Mutating a Minibinder Against a Pyrobaculum RNA-Binding Domain

The target was an RNA-binding domain-containing protein from Pyrobaculum, and the sequence used may represent a single domain of it. The binder was a helical miniprotein of 65 residues.

Target sequence: MRVEAVVEVRLTEDKNKVLKALENVFTPTSIEERRGDTGVVLVATCDGSECLEKMRGAIWRQGIQDAARGVISRGIVGEDTVVFSINKQAAYVGVVSFVTEPGESPLGPITFTVRTRDVRQFLDWLAPRTYRGKVYYQAPPPD

Starting binder: GEEEDEEELAKILAEVAKKGGTMSPKKLVKVLKKKFSKKEARKYLKLFAEIFDISDEEEILKLLN

Predicted structure:
């Protein structure tokens, strides 16, 4: 499993606050800075499910597994790739809030691209279905 | 202190996120009015504006009226 997180740091933003937002939901092993038209773009990468343990923790603590599964499932591309976005400012305080419409996050979202051999296992691990608010199956971490 | 206020704001924002859709000042105000006094709601809305880099804080505060 490989995860890429892309987030813009606008000229009006504090890069350290954007890094905190990213690191509250993701554990990167590498962060590359690229110049963009409106500021710096951070491209963070990590291999393995450990990258997203913080995000999984937030989703479960917030009780939004079913909603998260719905949004993330709509981001499936081909057989091995999932793309989804979250609100950068909510992430700054450790809250996962999905971004589903263009312009919904004026300062830009954090966009995740997950490449995995088993997208269903990834979904079952990150955002399992619930019944009466409880998780009844805990999938093993995807590879 | 500031850390306690951020933790409480995080709980409030988690509730807003649970309802789905856009994380917006209007949705935040709806939750704040149900749970807090005007004084406390103003405090959290100001903290929200700071964290979300909202330039027109006074416009957002009018939503409490």
């Amino acid at each position: 499993m490989r995860v890429e997180a892309v987030v813009e740091v606008r000229l009006t933003e504090d890069k350290n606050k954007v890094l905190k937002a990213l690191e509250n939901v993701f554990t990167p092993t590498s962060i590359e800075e690229r110049r963009g038209d409106t500021g710096v773009v951070l491209v963070a990468t990590c291999d393995g499910s450990e990258c997203l343990e913080k995000m999984r923790g937030a989703i479960w603590r917030q009780g939004i597994q079913d909603a998260a599964r719905g949004v993330i499932s709509r981001g499936i591309v081909g057989e091995d790739t999932v793309v989804f976005s979250i609100n950068k400012q909510a992430a700054y305080v450790g809250v996962v809030s999905f971004v589903t419409e263009p312009g919904e996050s004026p300062l830009g979202p954090i966009t995740f691209t997950v490449r995995t051999r088993d997208v269903r296992q990834f979904l079952d691990w990150l955002a399992p279905r619930t019944y009466r608010g409880k998780v009844y199956y805990q999938a093993p971490p995807p590879d | 202190g500031e850390e306690e206020d951020e933790e409480e704001l995080a709980k409030i924002l988690a509730e807003v996120a649970k309802k789905g859709g856009t994380m917006s000042p209007k949705k935040l105000v709806k939750v704040l009015k149900k749970k807090f006094s005007k004084k406390e709601a103003r405090k959290y809305l100001k903290l929200f504006a700071e964290i979300f880099d909202i330039s027109d804080e006074e416009e957002i505060l009018k939503l409490l009226n």

The site on the target combined helical residues, including Gln62, Ile64, Gln89, Ala90, Tyr92 and Val93, with loop residues such as Val95, Ser97, Glu104 and Leu107. In the starting complex, the binder's first helix lay against Gln62, Ile64, Val93, Val95 and Ser97. Binder Thr22 met Glu104, while binder Ile51, Phe52 and Asp53 met Tyr92, Gln89, Ala90 and Leu107.

All structures and binding effects described here were computed, and experiments would be needed to confirm them. Each step made a mutation in the best binder so far, called the reference, and was judged against it.

Step 1. In terms of predicted binding, I54N was a large improvement over the starting design. Neither isoleucine nor asparagine held a steady contact with the target from this loop position. Instead, the whole binder shifted. Its Gly21 formed a main-chain hydrogen bond with target Phe98, its Thr22 settled against the same residue, and its Leu13 reached target Ala90, while its Lys18 left target Ile64. A polar residue may have suited the loop better than an unpartnered hydrophobic one, but the contacts did not show why the binder moved. The mutant became the reference.

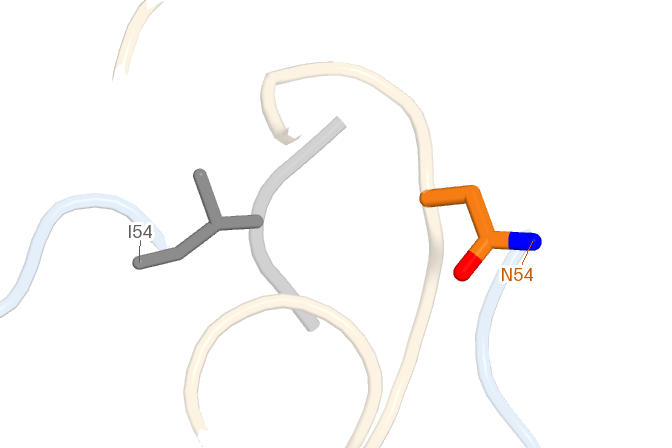
The I54N mutation, with the old binder laid onto the new pose and no target residue near enough to draw; close-ups show the old side chain in gray, the new one in orange and target residues in blue. Throughout, dashed lines are the polar contacts of just the one model drawn; the discussion ignores those that don't recur across predictions.

Step 2. Under E6N, the modelled affinity of the binder hardly moved. Glu6, in the first helix, had only grazed target Lys20, Tyr92 and Val93, whereas the shorter, neutral asparagine rested against Val93. The position appeared to be peripheral, with little depending on its charge, and the reference was retained.

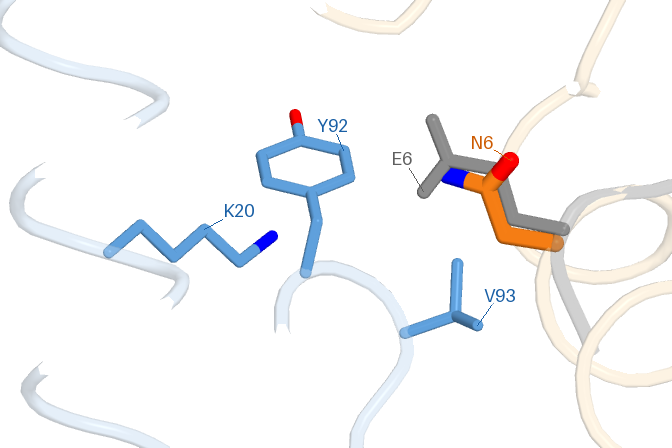
The E6N mutation beside target Lys20, Tyr92 and Val93.

Step 3. The prediction for L9A was a probable large loss in affinity. Leu9, also in the first helix, had made only glancing contact with target Val93, yet with alanine there the binder could no longer be placed reliably on the target. So faint a contact could not explain the result. The leucine may have supported the binder's own hydrophobic core, which a methyl group would fill poorly. Leu9 was kept.

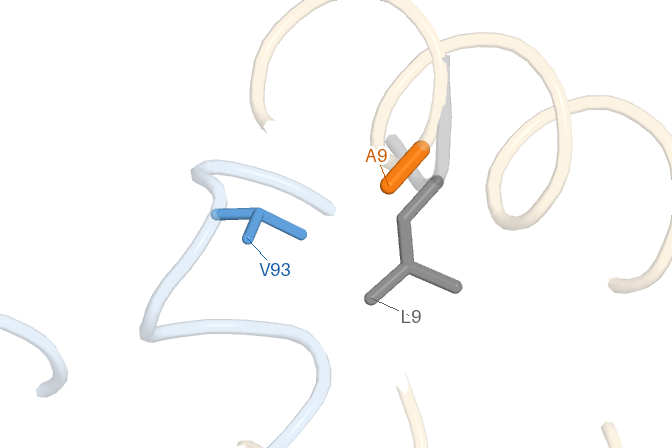
The L9A mutation beside target Val93.

Step 4. The F52L mutant was expected to bind the target more avidly than the reference. Phe52, in the loop after the third helix, had sat among target Glu13, Lys17, Val18, Lys88, Gln89, Tyr92 and Leu107. Leucine kept all these neighbors except Leu107 and added a main-chain hydrogen bond with target Asp14. Binder Ile51 lost a hydrogen bond to target Lys17, and binder Asp53 moved against Lys17 and the like-charged Asp14. The smaller side chain, still hydrophobic, probably fitted more comfortably between the valine, the tyrosine ring and the nonpolar stems of the lysines. F52L was carried into the reference.

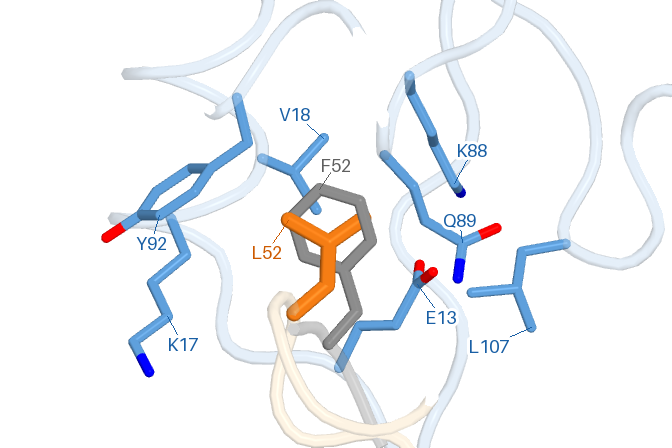
The F52L mutation among target Glu13, Lys17, Val18, Lys88, Gln89, Tyr92 and Leu107.

Step 5. The computed outcome of A17S was a complex of essentially unchanged stability. Ala17, in the first helix, had rested against target Ser97, and serine formed a hydrogen bond to that residue. A hydroxyl group must give up water to make such a bond, so the gain and the cost may have cancelled. The reference kept alanine.

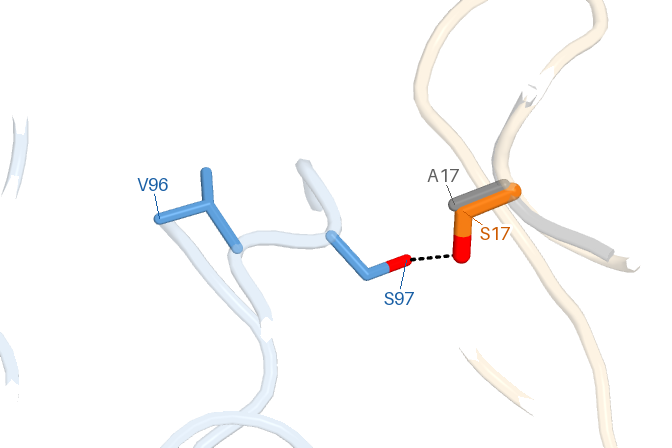
The A17S mutation beside target Val96 and Ser97.

Step 6. For predicted binding, A17L was a large setback from the reference. Leucine still touched target Ser97, but the surrounding contacts suffered: binder Ala14 left Val95, binder Lys18 lost its hydrogen bond to the main chain of Gln62, and binder Met23 lost its bond to Ser97. New contacts with target Val93, Leu107 and Thr12 did not compensate. Since alanine and serine were both tolerated, the likely cause was bulk, with leucine wedging the helix away from the surface. The mutation was discarded.

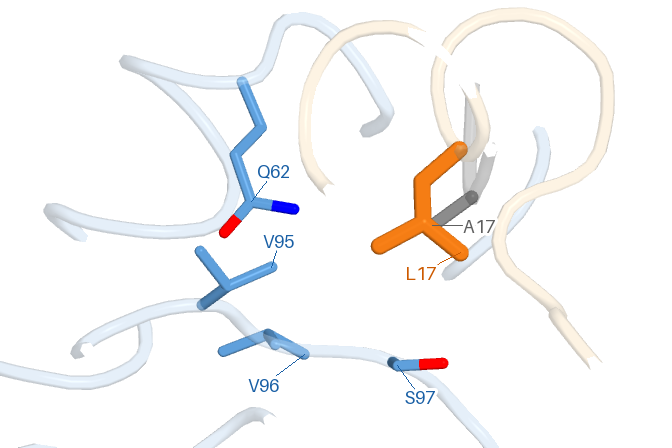
The A17L mutation near target Gln62, Val95, Val96 and Ser97.

Step 7. With I51H, the modelled affinity fell sharply. Ile51, at the end of the third helix, had lain against both Gln89 and Tyr92 of the target, but histidine retained only Tyr92. Binder Asp53 also moved, from target Asp14 and Lys17 to Thr12 and Leu107. A flat, polar ring was apparently a poor substitute for a branched hydrocarbon on this helical surface, and isoleucine stayed.

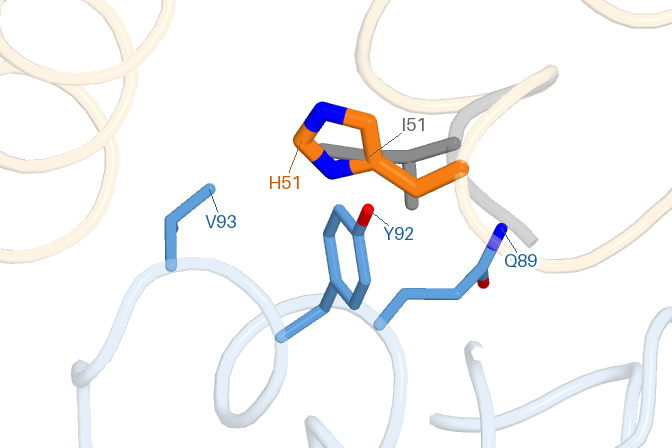
The I51H mutation beside target Gln89, Tyr92 and Val93.

Step 8. The forecast for N54Y was a probable loss in affinity. In the current reference, Asn54 was hydrogen-bonded to target Thr12 and touched Leu107. Tyrosine merely brushed Thr12, and binder Asp53 slid from target Asp14 and Lys17 toward Thr12 and Glu13. Together with the earlier result for isoleucine, this suggested that the position suited a compact polar group able to bond with the target's loop. Asparagine was retained.

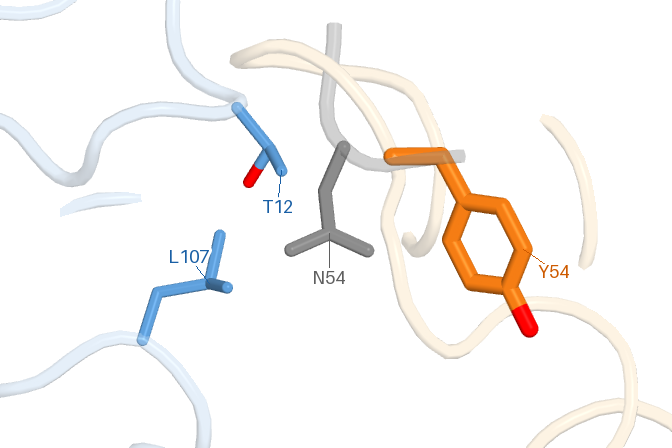
The N54Y mutation beside target Thr12 and Leu107.

Step 9. The G21I mutant was predicted to bind far less avidly than the reference. Gly21, in the loop after the first helix, had formed a main-chain hydrogen bond with target Phe98, whereas isoleucine made no lasting contact. Binder Ala14, Ala17 and Lys18 also lost their holds on target Val95, Ser97 and Gln62, although binder Leu52 reached Leu107. Glycine can adopt backbone angles that a β-branched residue cannot, and the turn probably needed that freedom to approach the target. Glycine remained in place.

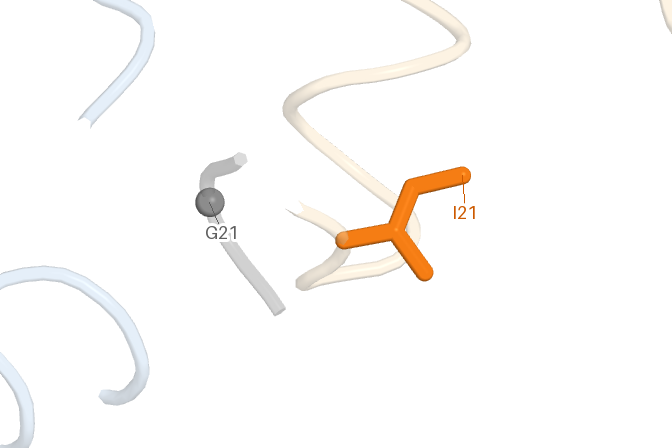
The G21I mutation, with the old binder laid onto the new pose and no target residue near enough to draw.

Step 10. L52Q was computed to destabilize the complex severely. Glutamine touched target Glu13, Gln89 and Leu107, but gave up leucine's contacts with Lys17, Val18, Lys88 and Tyr92, along with the main-chain bond to Asp14. Binder Asp53 and Lys18 lost contacts too, and a new salt bridge between binder Glu6 and target Lys20 did not make up the difference. Because glutamine is close to leucine in size, its polar amide was the likely problem in this pocket. The reference was unchanged.

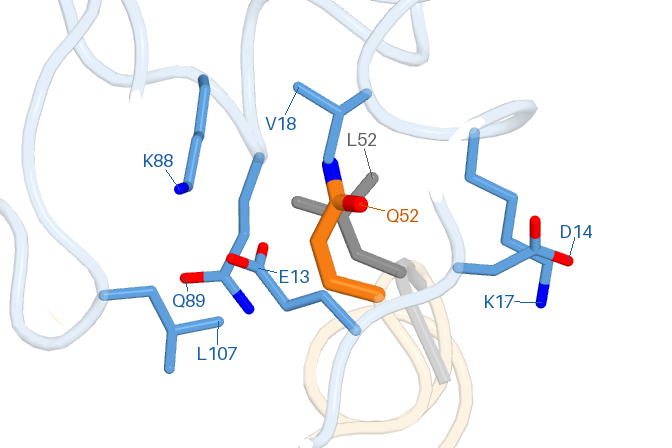
The L52Q mutation among target Glu13, Asp14, Lys17, Val18, Lys88, Gln89 and Leu107.

Step 11. In terms of expected binding, F48I was a decline from the reference. Phe48, in the third helix, had both leaned on target Gln89 and hydrogen-bonded to it through the main chain. Isoleucine preserved the bond but not the packing. Binder Asn54 also lost its hydrogen bond to target Thr12, while binder Glu6 paired with Lys20 and binder Leu52 reached Leu107. The broad aromatic ring seemed to offer a surface that isoleucine could not, so phenylalanine was kept.

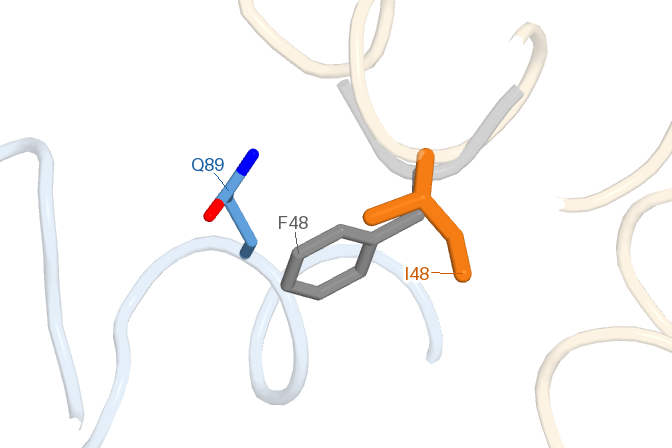
The F48I mutation beside target Gln89.

Step 12. Under F48G, the predicted affinity dropped steeply. With the side chain that had met target Gln89 removed altogether, no dependable binding arrangement emerged. Glycine also favors helices poorly and may have left a cavity in the binder. The order of phenylalanine, isoleucine and glycine suggested that hydrophobic bulk mattered here, perhaps for the fold as well as the interface. Phe48 again stayed.

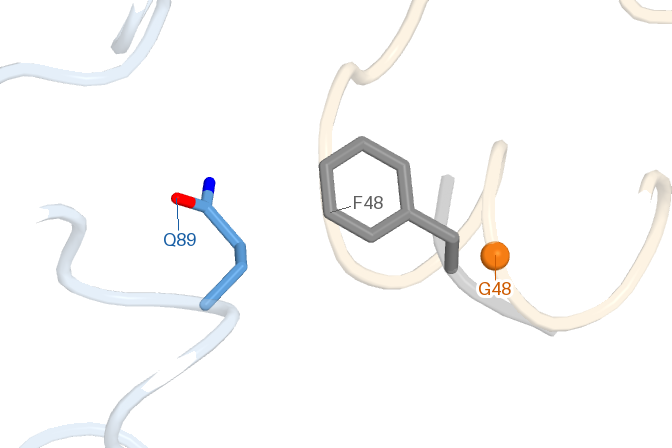
The F48G mutation beside target Gln89.

Step 13. The prediction for P25K was a probable gain in affinity. Pro25, at the start of the second helix, had only skimmed target Gly103 and Pro106, and lysine made no steady contact. Elsewhere, binder Asp53 drew away from the like-charged target Asp14 and stopped packing against Lys17. Relief of repulsion might have helped, but the same changes had accompanied I51H and N54Y, so the contacts did not explain the gain. P25K joined I54N and F52L in the reference.

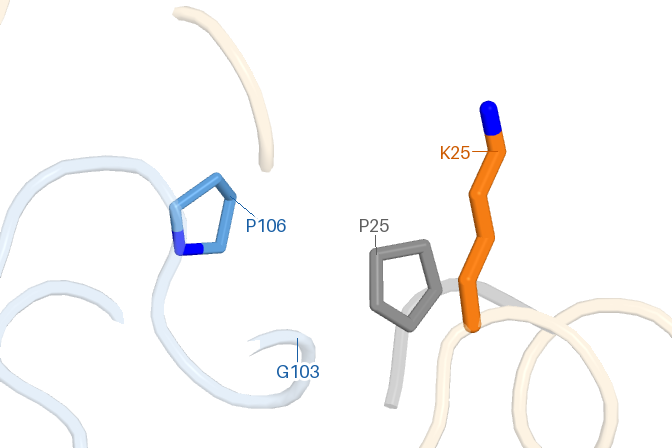
The P25K mutation near target Gly103 and Pro106.

Step 14. The L52F mutant, which restored the original residue, was expected to bind less avidly than the reference. Phenylalanine kept all of leucine's contacts, including the main-chain bond with target Asp14, and also reached Ala21 and Leu107. That bond alone therefore could not account for leucine's advantage, and touching more of the target brought no benefit. The ring may simply have been too large or rigid for the best fit. Leucine was retained.

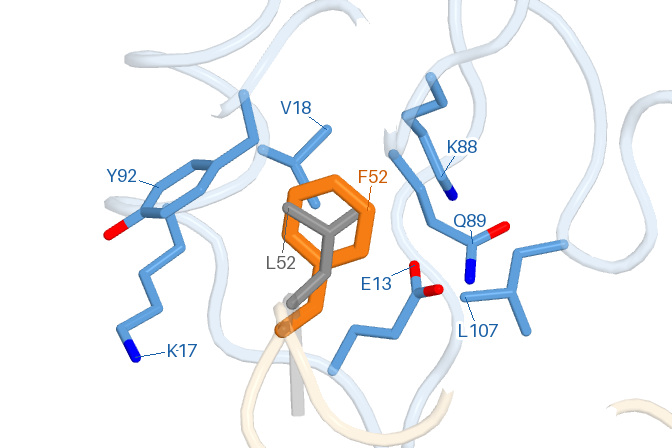
The L52F mutation among target Glu13, Lys17, Val18, Lys88, Gln89, Tyr92 and Leu107.

Step 15. The modelled effect of T22V was to destabilize the complex. Threonine and valine have nearly the same shape, and both lay against target Phe98 from this loop position, so the contacts offered no explanation. The threonine hydroxyl may have helped to organize or solvate the binder's loop. The reference kept Thr22.

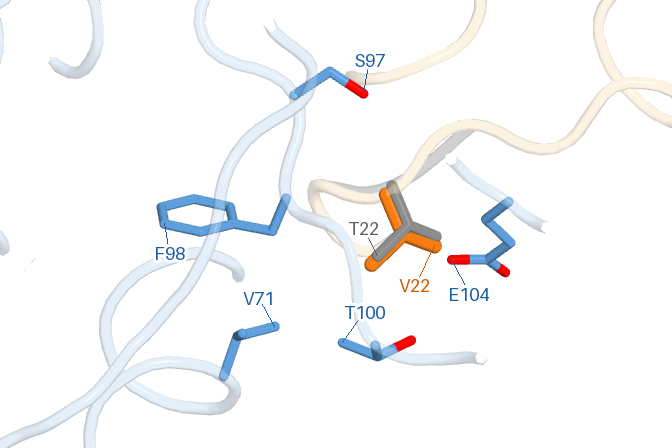
The T22V mutation near target Val71, Ser97, Phe98, Thr100 and Glu104.

Step 16. For predicted binding, K18W was a large move backward from the reference. Lys18, in the first helix, had only lightly touched target Gln62 and Ile64, but the tryptophan mutant yielded no trustworthy placement on the target. A flexible, charged side chain can bend toward solvent at the rim of an interface, whereas a rigid indole may have found no room. The mutation was not kept.

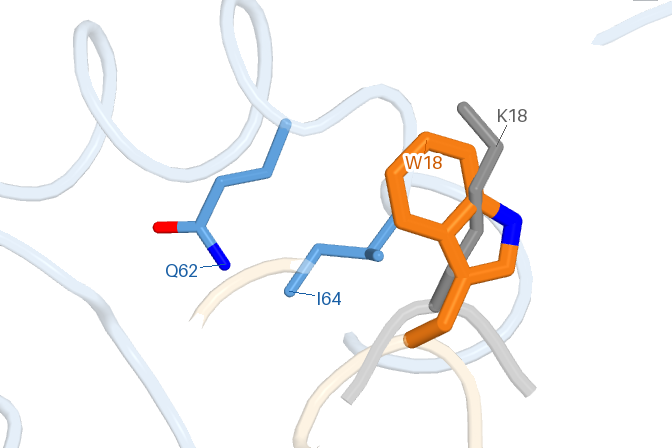
The K18W mutation, with the variant laid onto the earlier design's pose, beside target Gln62 and Ile64.

The best design overall was thus I54N+F52L+P25K. It was predicted to bind far better than the starting design, and its interface was modelled with confidence.

Final binder: GEEEDEEELAKILAEVAKKGGTMSKKKLVKVLKKKFSKKEARKYLKLFAEILDNSDEEEILKLLN

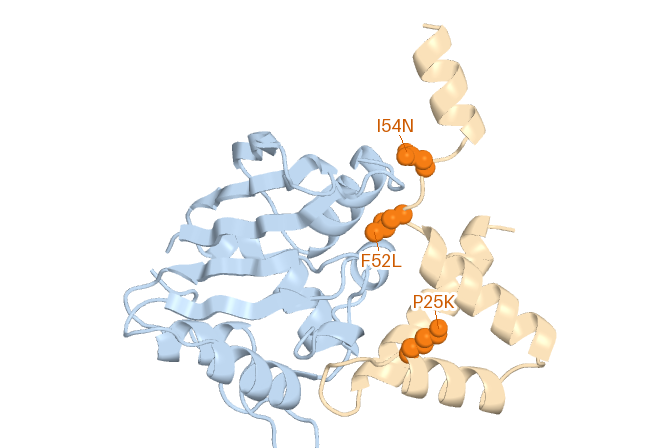
The whole final complex, with the target in pale blue, the binder in pale orange and the side chains that differ from the start as orange spheres.

The predictions favored a binder that held this target in two regions. In one, binder Ala10, Leu13, Ala14 and Ala17 lay along target Ala90, Val93, Val95 and Ser97, and the following loop formed main-chain hydrogen bonds from Gly21 to target Phe98 and from Met23 to target Ser97. This close approach called for alanine or serine at position 17 and glycine at 21, with threonine preferred to valine at 22.

In the other region, the predictions favored hydrophobic binder residues around target Gln89 and Tyr92: phenylalanine at 48, isoleucine at 51 and, reaching toward target Lys17 and Val18, leucine at 52. Next to these, a compact polar asparagine at 54 bonded to the target's main chain at Leu11 and Thr12. Binder Leu9, Lys18 and Lys25 were also favored despite little or no direct contact. The changes to avoid, by these computations, were added bulk at positions 17, 18, 21 and 54, polar side chains at 51 and 52, and smaller side chains at 9 and 48.